# A minibinder against a Cellvibrio nuclear transport factor 2 family protein

The starting design is a 92-residue minibinder whose strands lie across a largely helical face of the target, a nuclear transport factor 2 family protein from Cellvibrio. All structures and binding effects here are computed, not measured, and may be mistaken.

Target sequence: MEKLLLIFTLLFVTNTSFASDTQSAPEGSSPSSQTELYNEILRMDTLFFDAFNRRELKTTSSLFAKDLEFYHDKGGFSDYQKNLENSKSMFANNKTLQRELIRESLQVYPIKDYGALQIGEHRFCSLNNGKQDCAIFKFTHIWRKVGEGWQLARVISYDH

Starting binder sequence: DEVKVKLTLKDEDGKEVTIKAKARLVDGDDDAIAFSEDDDVDVVLYVSKGKLIAQYIDDDGDAVAQRVKLKIVDDSDKKAAKALKKILKKVK

The two are predicted to dock like this:
Amino acid sequence: MEKLLLIFTLLFVTNTSFASDTQSAPEGSSPSSQTELYNEILRMDTLFFDAFNRRELKTTSSLFAKDLEFYHDKGGFSDYQKNLENSKSMFANNKTLQRELIRESLQVYPIKDYGALQIGEHRFCSLNNGKQDCAIFKFTHIWRKVGEGWQLARVISYDH
Amino acid sequence: DEVKVKLTLKDEDGKEVTIKAKARLVDGDDDAIAFSEDDDVDVVLYVSKGKLIAQYIDDDGDAVAQRVKLKIVDDSDKKAAKALKKILKKVK
């Protein structure tokens, strides 16, 4: 079960938010295209992790790009197939792990002619011997725009 | 707390195909996730720029996203059906 912890939940929590480094685009002074992109990526994050929290494997799999690259500073690299296997194992073996986006940490930037960069922090909570155990981790996602939809192409999970 | 729906989408040949699905809502917000009852195909539904988008993995294993039409066919869960209708009003 070490691989499950390395993928989504590491107990090495430091609140290392460097929130002073960015101007998120949640304020109404941003151009409407920046607000639209922020809302689209927030929606995709919400859809993905609602399915993750409900253990809906087919749904989460439909949101990954087939050329997925998942980089974890403690768990190493996994491609689409390895990530699918890890997700299947985690969904089967850990019924309590839940993810929550720390909404105020969310930053979204366009990647010209490709998609979007998502930077943020999220909290993972699980029950450990009946006791809730929570940790905050940093992440970076790259979403690729494919036709009318979005695929999660790169996951960078760090500072664990 | 699911709503039964029909989704109208186009197959690879451009022909209209209707899929029966159960839609559930993501917690209180503007989006819905629908699941097919009959085919083991999970469909993510969301509104983007006034378009209702369905995203799923096709038979070739490719992620596909396209515009779809949705019709509510069973509204026995009145709260969920009302919420889904509210989402549909955002579609142009």

On the binder's fourth strand, Tyr46 rests against target Arg43, Met44 and Leu47, while Val44 meets target Leu47, Thr59 and Leu63. On the fifth, Gln55 hydrogen-bonds to the target backbone and Ile57 lies against target Ser61 and Ser62. Salt bridges join binder Arg24 to target Asp50 and Glu56, binder Asp31 to target Arg43, and binder Lys51 to target Glu148.

Each variant is made from the best design so far and compared with it. Substitutions always refer to the binder.

## Around the target's Leu47 and Glu56

What does Val26Arg do? Binder Val26 sits in a loop, against target Leu47 and Asp50.

Prediction: Binding is weaker, and valine stays. The arginine forms a salt bridge with target Glu56, but leaves Leu47 and approaches the target's positively charged Arg54. Binder Arg24 also loses its salt bridge to target Asp50. The extra charge probably crowds this spot while giving up a nonpolar contact.

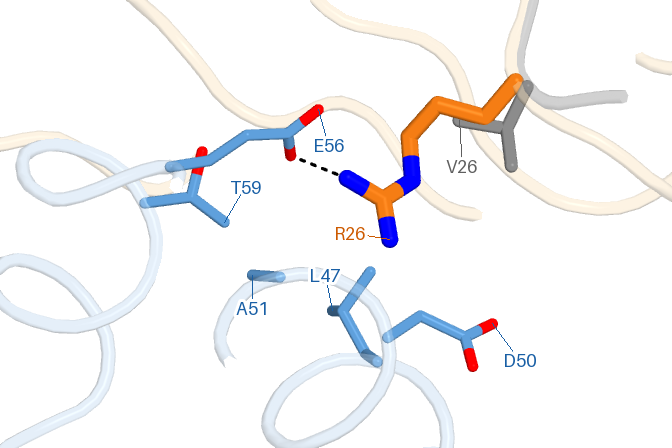
Val26Arg near target Leu47, Asp50 and Glu56, with the old binder laid onto the new pose; the old side chain is gray, the new one orange and target residues blue. Only one of the repeated predictions is pictured each time, with dashes for its possible hydrogen bonds; the text goes by what most predictions agree on, which may be fewer bonds.

How do Phe35Tyr and Ile53His fare together? Binder Phe35, on the third strand, lies against target Glu56, and Ile53, on the fifth, against target Glu148.

Prediction: The pair is strongly disfavored by the calculation and is dropped. No reliable binding arrangement emerges. Both substitutions add polar atoms to nonpolar side chains, but this variant cannot separate their effects.

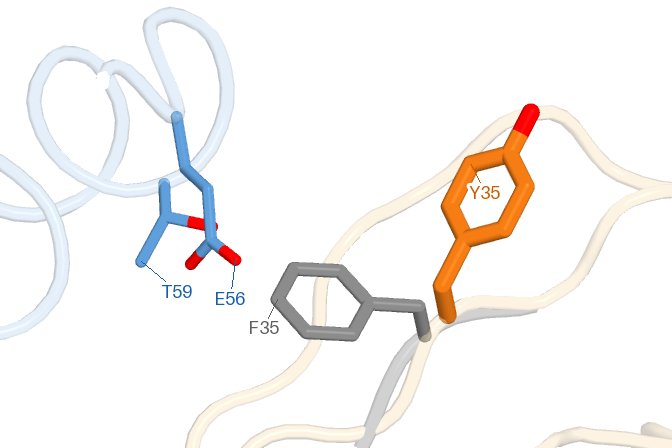
Phe35Tyr near target Glu56 and Thr59, with the variant laid onto the earlier design's pose.

What follows from Ala32Arg? This third-strand alanine only grazes target Leu47.

Prediction: Predicted binding is greatly reduced, so alanine remains. The arginine reaches target Arg43, Thr46 and Leu47, and binder Asp40 and Asp42 lose hydrogen bonds, although Asp42 gains a salt bridge. A long, positive side chain may be ill suited to a spot between a leucine and another arginine.

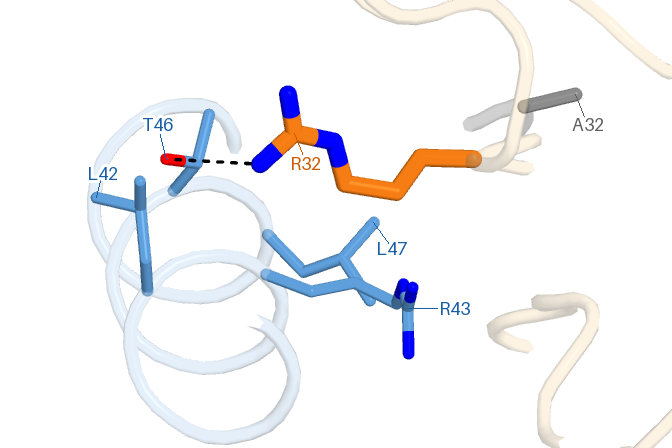
Ala32Arg beside target Arg43, Thr46 and Leu47.

## The target's Lys58 and Glu148

What is the effect of Asp40Glu? This binder loop residue makes a backbone hydrogen bond with target Lys58.

Prediction: The variant is a better predicted binder, and Glu40 is carried forward. The glutamate itself only brushes Lys58, but binder Ile33 now meets target Thr59, and binder Asp42 hydrogen-bonds to that threonine's backbone. Binder Ser48 loses its hydrogen bond to target Glu40. The benefit may come from neighbors resettling while a negative charge stays near the lysine.

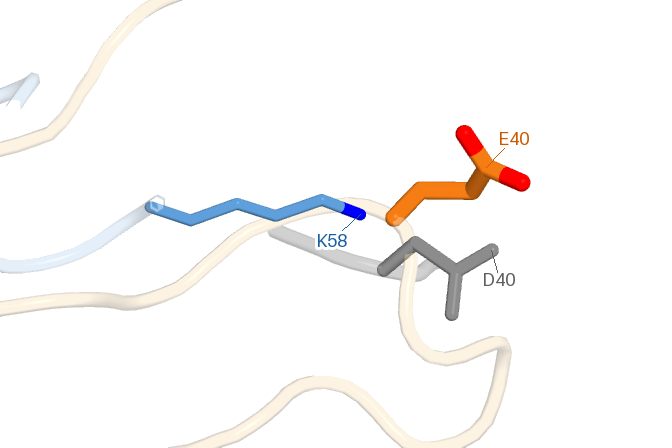
Asp40Glu beside target Lys58.

How does Ile53Gly compare? The binder's isoleucine leans on target Glu148.

Prediction: The substitution is expected to reduce affinity sharply and is discarded. Glycine keeps no lasting contact with the target, and binder Ile33 and Asp42 stop packing against target Thr59. Removing a branched side chain probably costs both a contact surface and some stiffness in the strand.

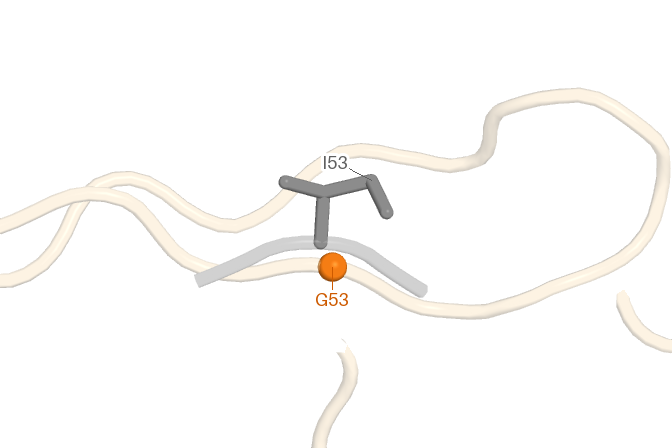
Ile53Gly, with the old binder laid onto the new pose and no target residue near enough to draw.

## The stretch from the target's Leu47 to Thr59

What happens with Val26Ile? Valine touches target Leu47 and Asp50, and isoleucine is one carbon larger.

Prediction: Predicted binding is much weaker, so Val26 is retained. Isoleucine touches the same residues. Elsewhere, binder Ala32 replaces Asp31 against target Leu47, and binder Tyr46 gains a hydrogen bond to the backbone of target Trp150. The fit may be tight, but these contacts do not explain so large a decline.

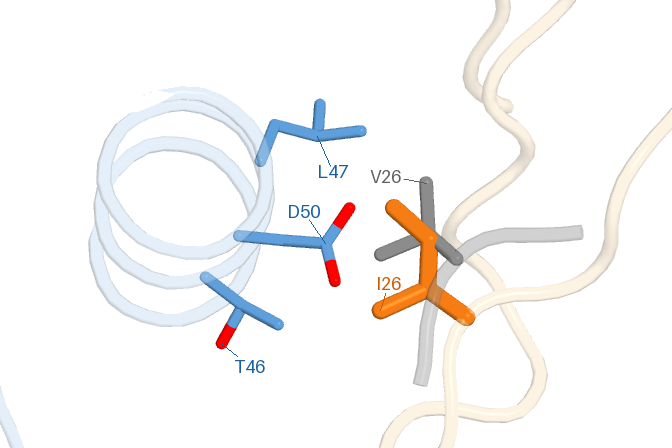
Val26Ile among target Thr46, Leu47 and Asp50.

What about Phe35Thr with Glu40Leu? The binder's phenylalanine rests on target Glu56, and its glutamate lightly touches target Lys58.

Prediction: This is a far poorer predicted binder, and neither substitution is kept. The complex cannot be modelled with confidence. Losing the ring, losing the negative charge near the lysine, or both could be responsible.

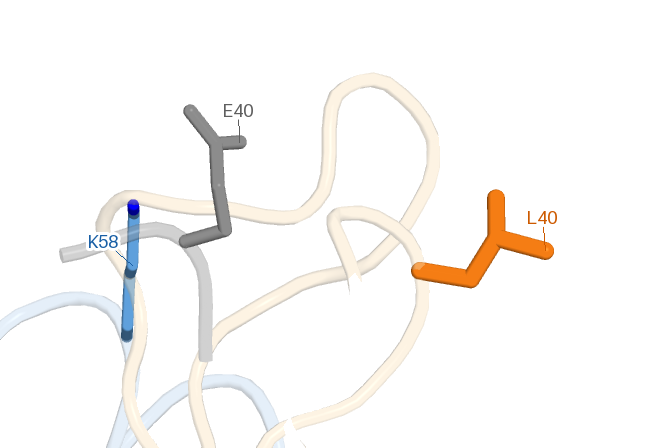
Glu40Leu near target Lys58, with the variant laid onto the earlier design's pose.

How does Phe35Met fare? It exchanges the ring against target Glu56 for a flexible, nonpolar chain.

Prediction: The calculation heavily disfavors it, and Phe35 stays. No dependable pose is found, which suggests that nonpolar character is not enough and the ring's flat shape matters.

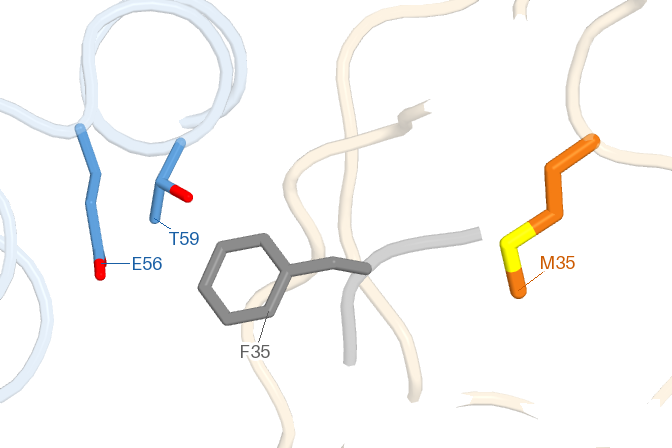
Phe35Met near target Glu56 and Thr59, with the variant laid onto the earlier design's pose.

What does Phe35Tyr do by itself? It adds a hydroxyl to the ring that meets target Glu56.

Prediction: Predicted binding is reduced, though less severely than with methionine, and tyrosine is not adopted. The ring still lies against Glu56 and now hydrogen-bonds to it, but binder Val44 loses contact with target Leu63. The new bond may not repay the cost of taking polar groups out of water and disturbing nearby packing.

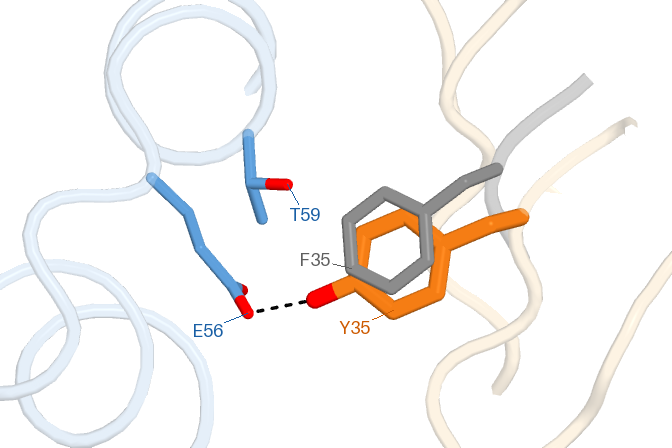
Phe35Tyr beside target Glu56 and Thr59.

## The binder's central strands and nearby loops

How do Asp39Glu and Tyr46Lys act together? In the best design so far, binder Asp39 makes a backbone hydrogen bond with target Lys58, and Tyr46 covers target Arg43, Met44 and Leu47.

Prediction: Binding is far weaker, and the pair is set aside. The binder has no convincing placement. A lysine seems a poor match for a largely nonpolar patch bordered by arginine, but Asp39Glu could also contribute.

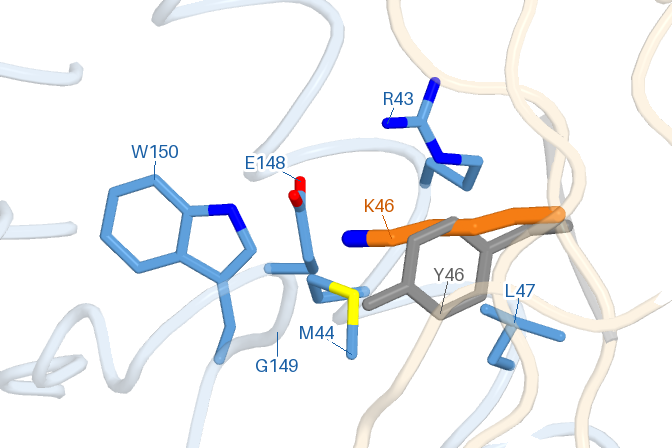
Tyr46Lys near target Arg43, Met44 and Leu47, with the variant laid onto the earlier design's pose.

What comes of Asp27Glu with Gln55Met? Binder Asp27, in a loop, pairs with target Arg54 and sits near the like-charged Asp50. Binder Gln55 touches target Leu63 and hydrogen-bonds to the backbone of Ser62 and Trp150.

Prediction: A large loss of affinity is expected, so neither is carried forward. The modelled arrangement is too uncertain to read. One substitution lengthens an acid and the other removes an amide, and their shares cannot be told apart here.

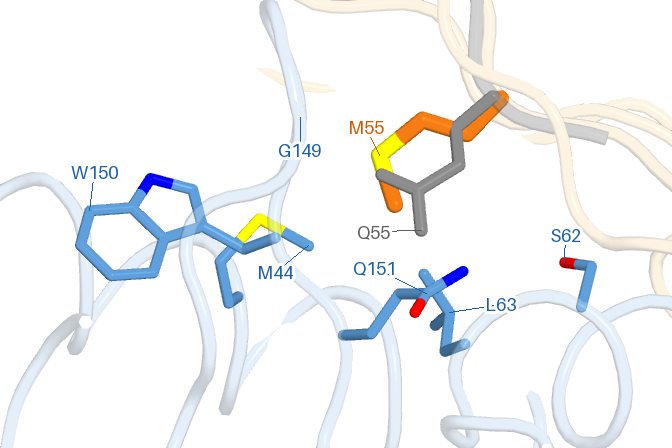
Gln55Met near target Ser62, Leu63 and Trp150, with the variant laid onto the earlier design's pose.

What is the result of Phe35Leu? A branched, nonpolar side chain replaces the ring against target Glu56.

Prediction: The variant is a much poorer predicted binder and is dropped. Leucine holds no consistent target contact, and the binder shifts, losing contacts with target Leu47, Lys58 and Thr59. As with methionine, the likely shortcoming is the missing ring, which may brace this side of the interface.

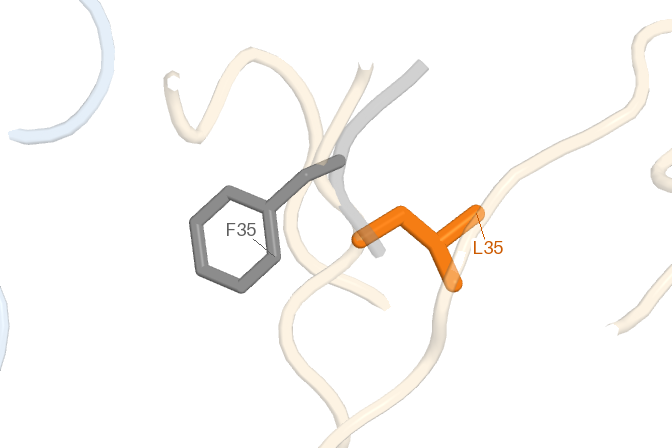
Phe35Leu, with the old binder laid onto the new pose and no target residue near enough to draw.

How does Gln55Met behave alone? The binder's glutamine bonds to the backbone of target Ser62 and Trp150 and rests on Leu63.

Prediction: Predicted binding falls steeply, and Gln55 remains. Again there is no trustworthy pose, so this substitution does the damage even without Asp27Glu. Methionine is similar in size but cannot reproduce the amide's hydrogen bonds, which probably help position the strand.

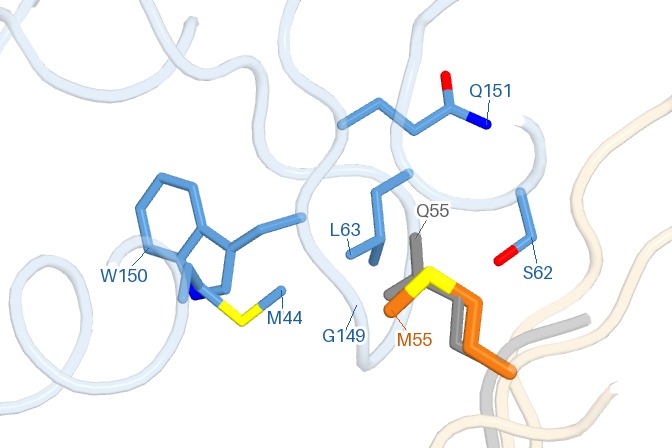
Gln55Met near target Ser62, Leu63 and Trp150, with the variant laid onto the earlier design's pose.

What does Tyr46Glu do? It places an acid where the binder's ring meets target Arg43, Met44 and Leu47.

Prediction: It is strongly disfavored by the calculation, so tyrosine is kept. No settled complex is obtained. Glutamate could in principle pair with Arg43, but it probably cannot replace the ring's broad cover of the methionine and leucine.

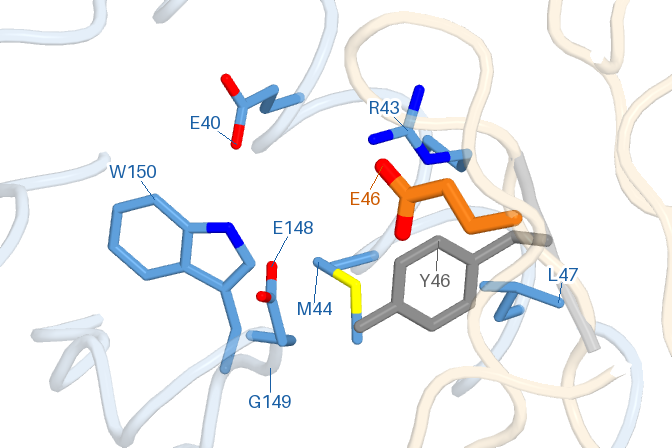
Tyr46Glu near target Arg43, Met44 and Leu47, with the variant laid onto the earlier design's pose.

How does Val43Gly compare? This valine, on the binder's fourth strand, has no persistent contact with the target.

Prediction: Predicted binding is improved, and Gly43 joins Glu40 in the best design so far. The glycine just grazes target Thr59. Binder Asp29 gains a salt bridge to target Arg43, binder Ala32 meets target Leu47, and binder Glu40 settles against target Lys58, while binder Asp31 and Ile33 lose packing contacts. The effect looks indirect, perhaps through a strand that is freer to adjust.

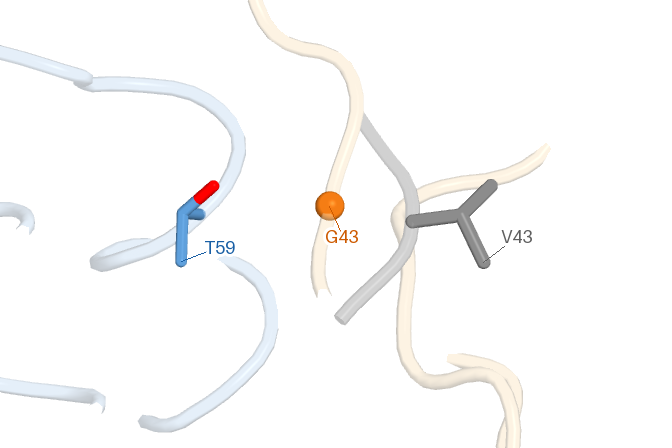
Val43Gly beside target Thr59.

## The binder's fourth and sixth strands

What do Leu45Ala and Ala63Pro do together? Binder Leu45, on the fourth strand, makes no regular target contact, and Ala63, on the sixth, touches target Ser62.

Prediction: The pair is expected to enhance affinity, and both are kept. Ala45 stays clear of the target. Pro63 nestles against target Ser62, Lys66, Tyr80 and Gln151, with a backbone hydrogen bond to Gln151. Binder Lys49 gains a salt bridge to target Glu36, while binder Gln55 loses its bond to target Ser62. Proline's rigid ring plausibly extends the interface, but neither substitution is tested alone.

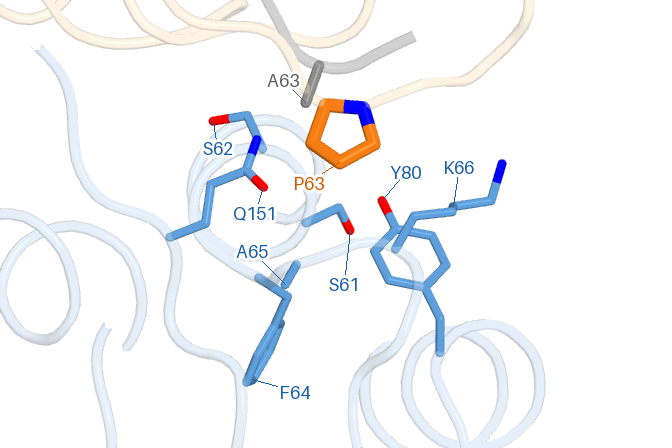
Ala63Pro among target Ser62, Lys66, Tyr80 and Gln151.

## The resulting design

The best design overall carries Asp40Glu, Val43Gly, Leu45Ala and Ala63Pro. Its predicted binding is much stronger than the starting design's, and its interface is modelled with confidence.

Final binder sequence: DEVKVKLTLKDEDGKEVTIKAKARLVDGDDDAIAFSEDDEVDGVAYVSKGKLIAQYIDDDGDPVAQRVKLKIVDDSDKKAAKALKKILKKVK

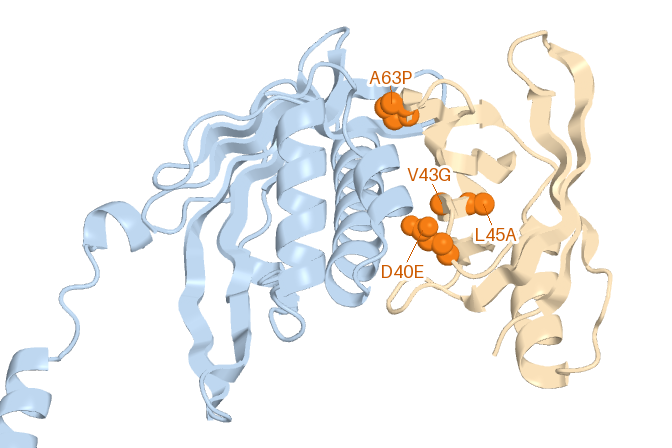
The whole final complex, with the target pale blue, the binder pale orange and side chains that differ from the start as orange spheres.

## What this target wants from a binder

The predictions favor nonpolar cover of target Met44 and Leu47, with tyrosine at binder position 46 and a compact valine at 26. They also favor phenylalanine at 35, isoleucine at 53 against target Glu148, and glutamine at 55 to hydrogen-bond to the backbone of target Trp150.

Around these, the favored design matches the target's charges. Binder Glu40 and Asp42 pair with target Lys58, binder Asp29 with target Arg43, and binder Arg24 with target Asp50 and Glu56, though of these only position 40 is varied. Glycine at binder position 43 is favored, as is alanine at 45 combined with proline at 63, which reaches toward target Tyr80 and Gln151.

The calculations argue against arginine at binder positions 26 and 32, an acid at 46, glycine at 53 and methionine at 55. Even the conservative Val26Ile and Phe35Tyr are disfavored, so a similar side chain or an added hydrogen bond is no guarantee of stronger predicted binding.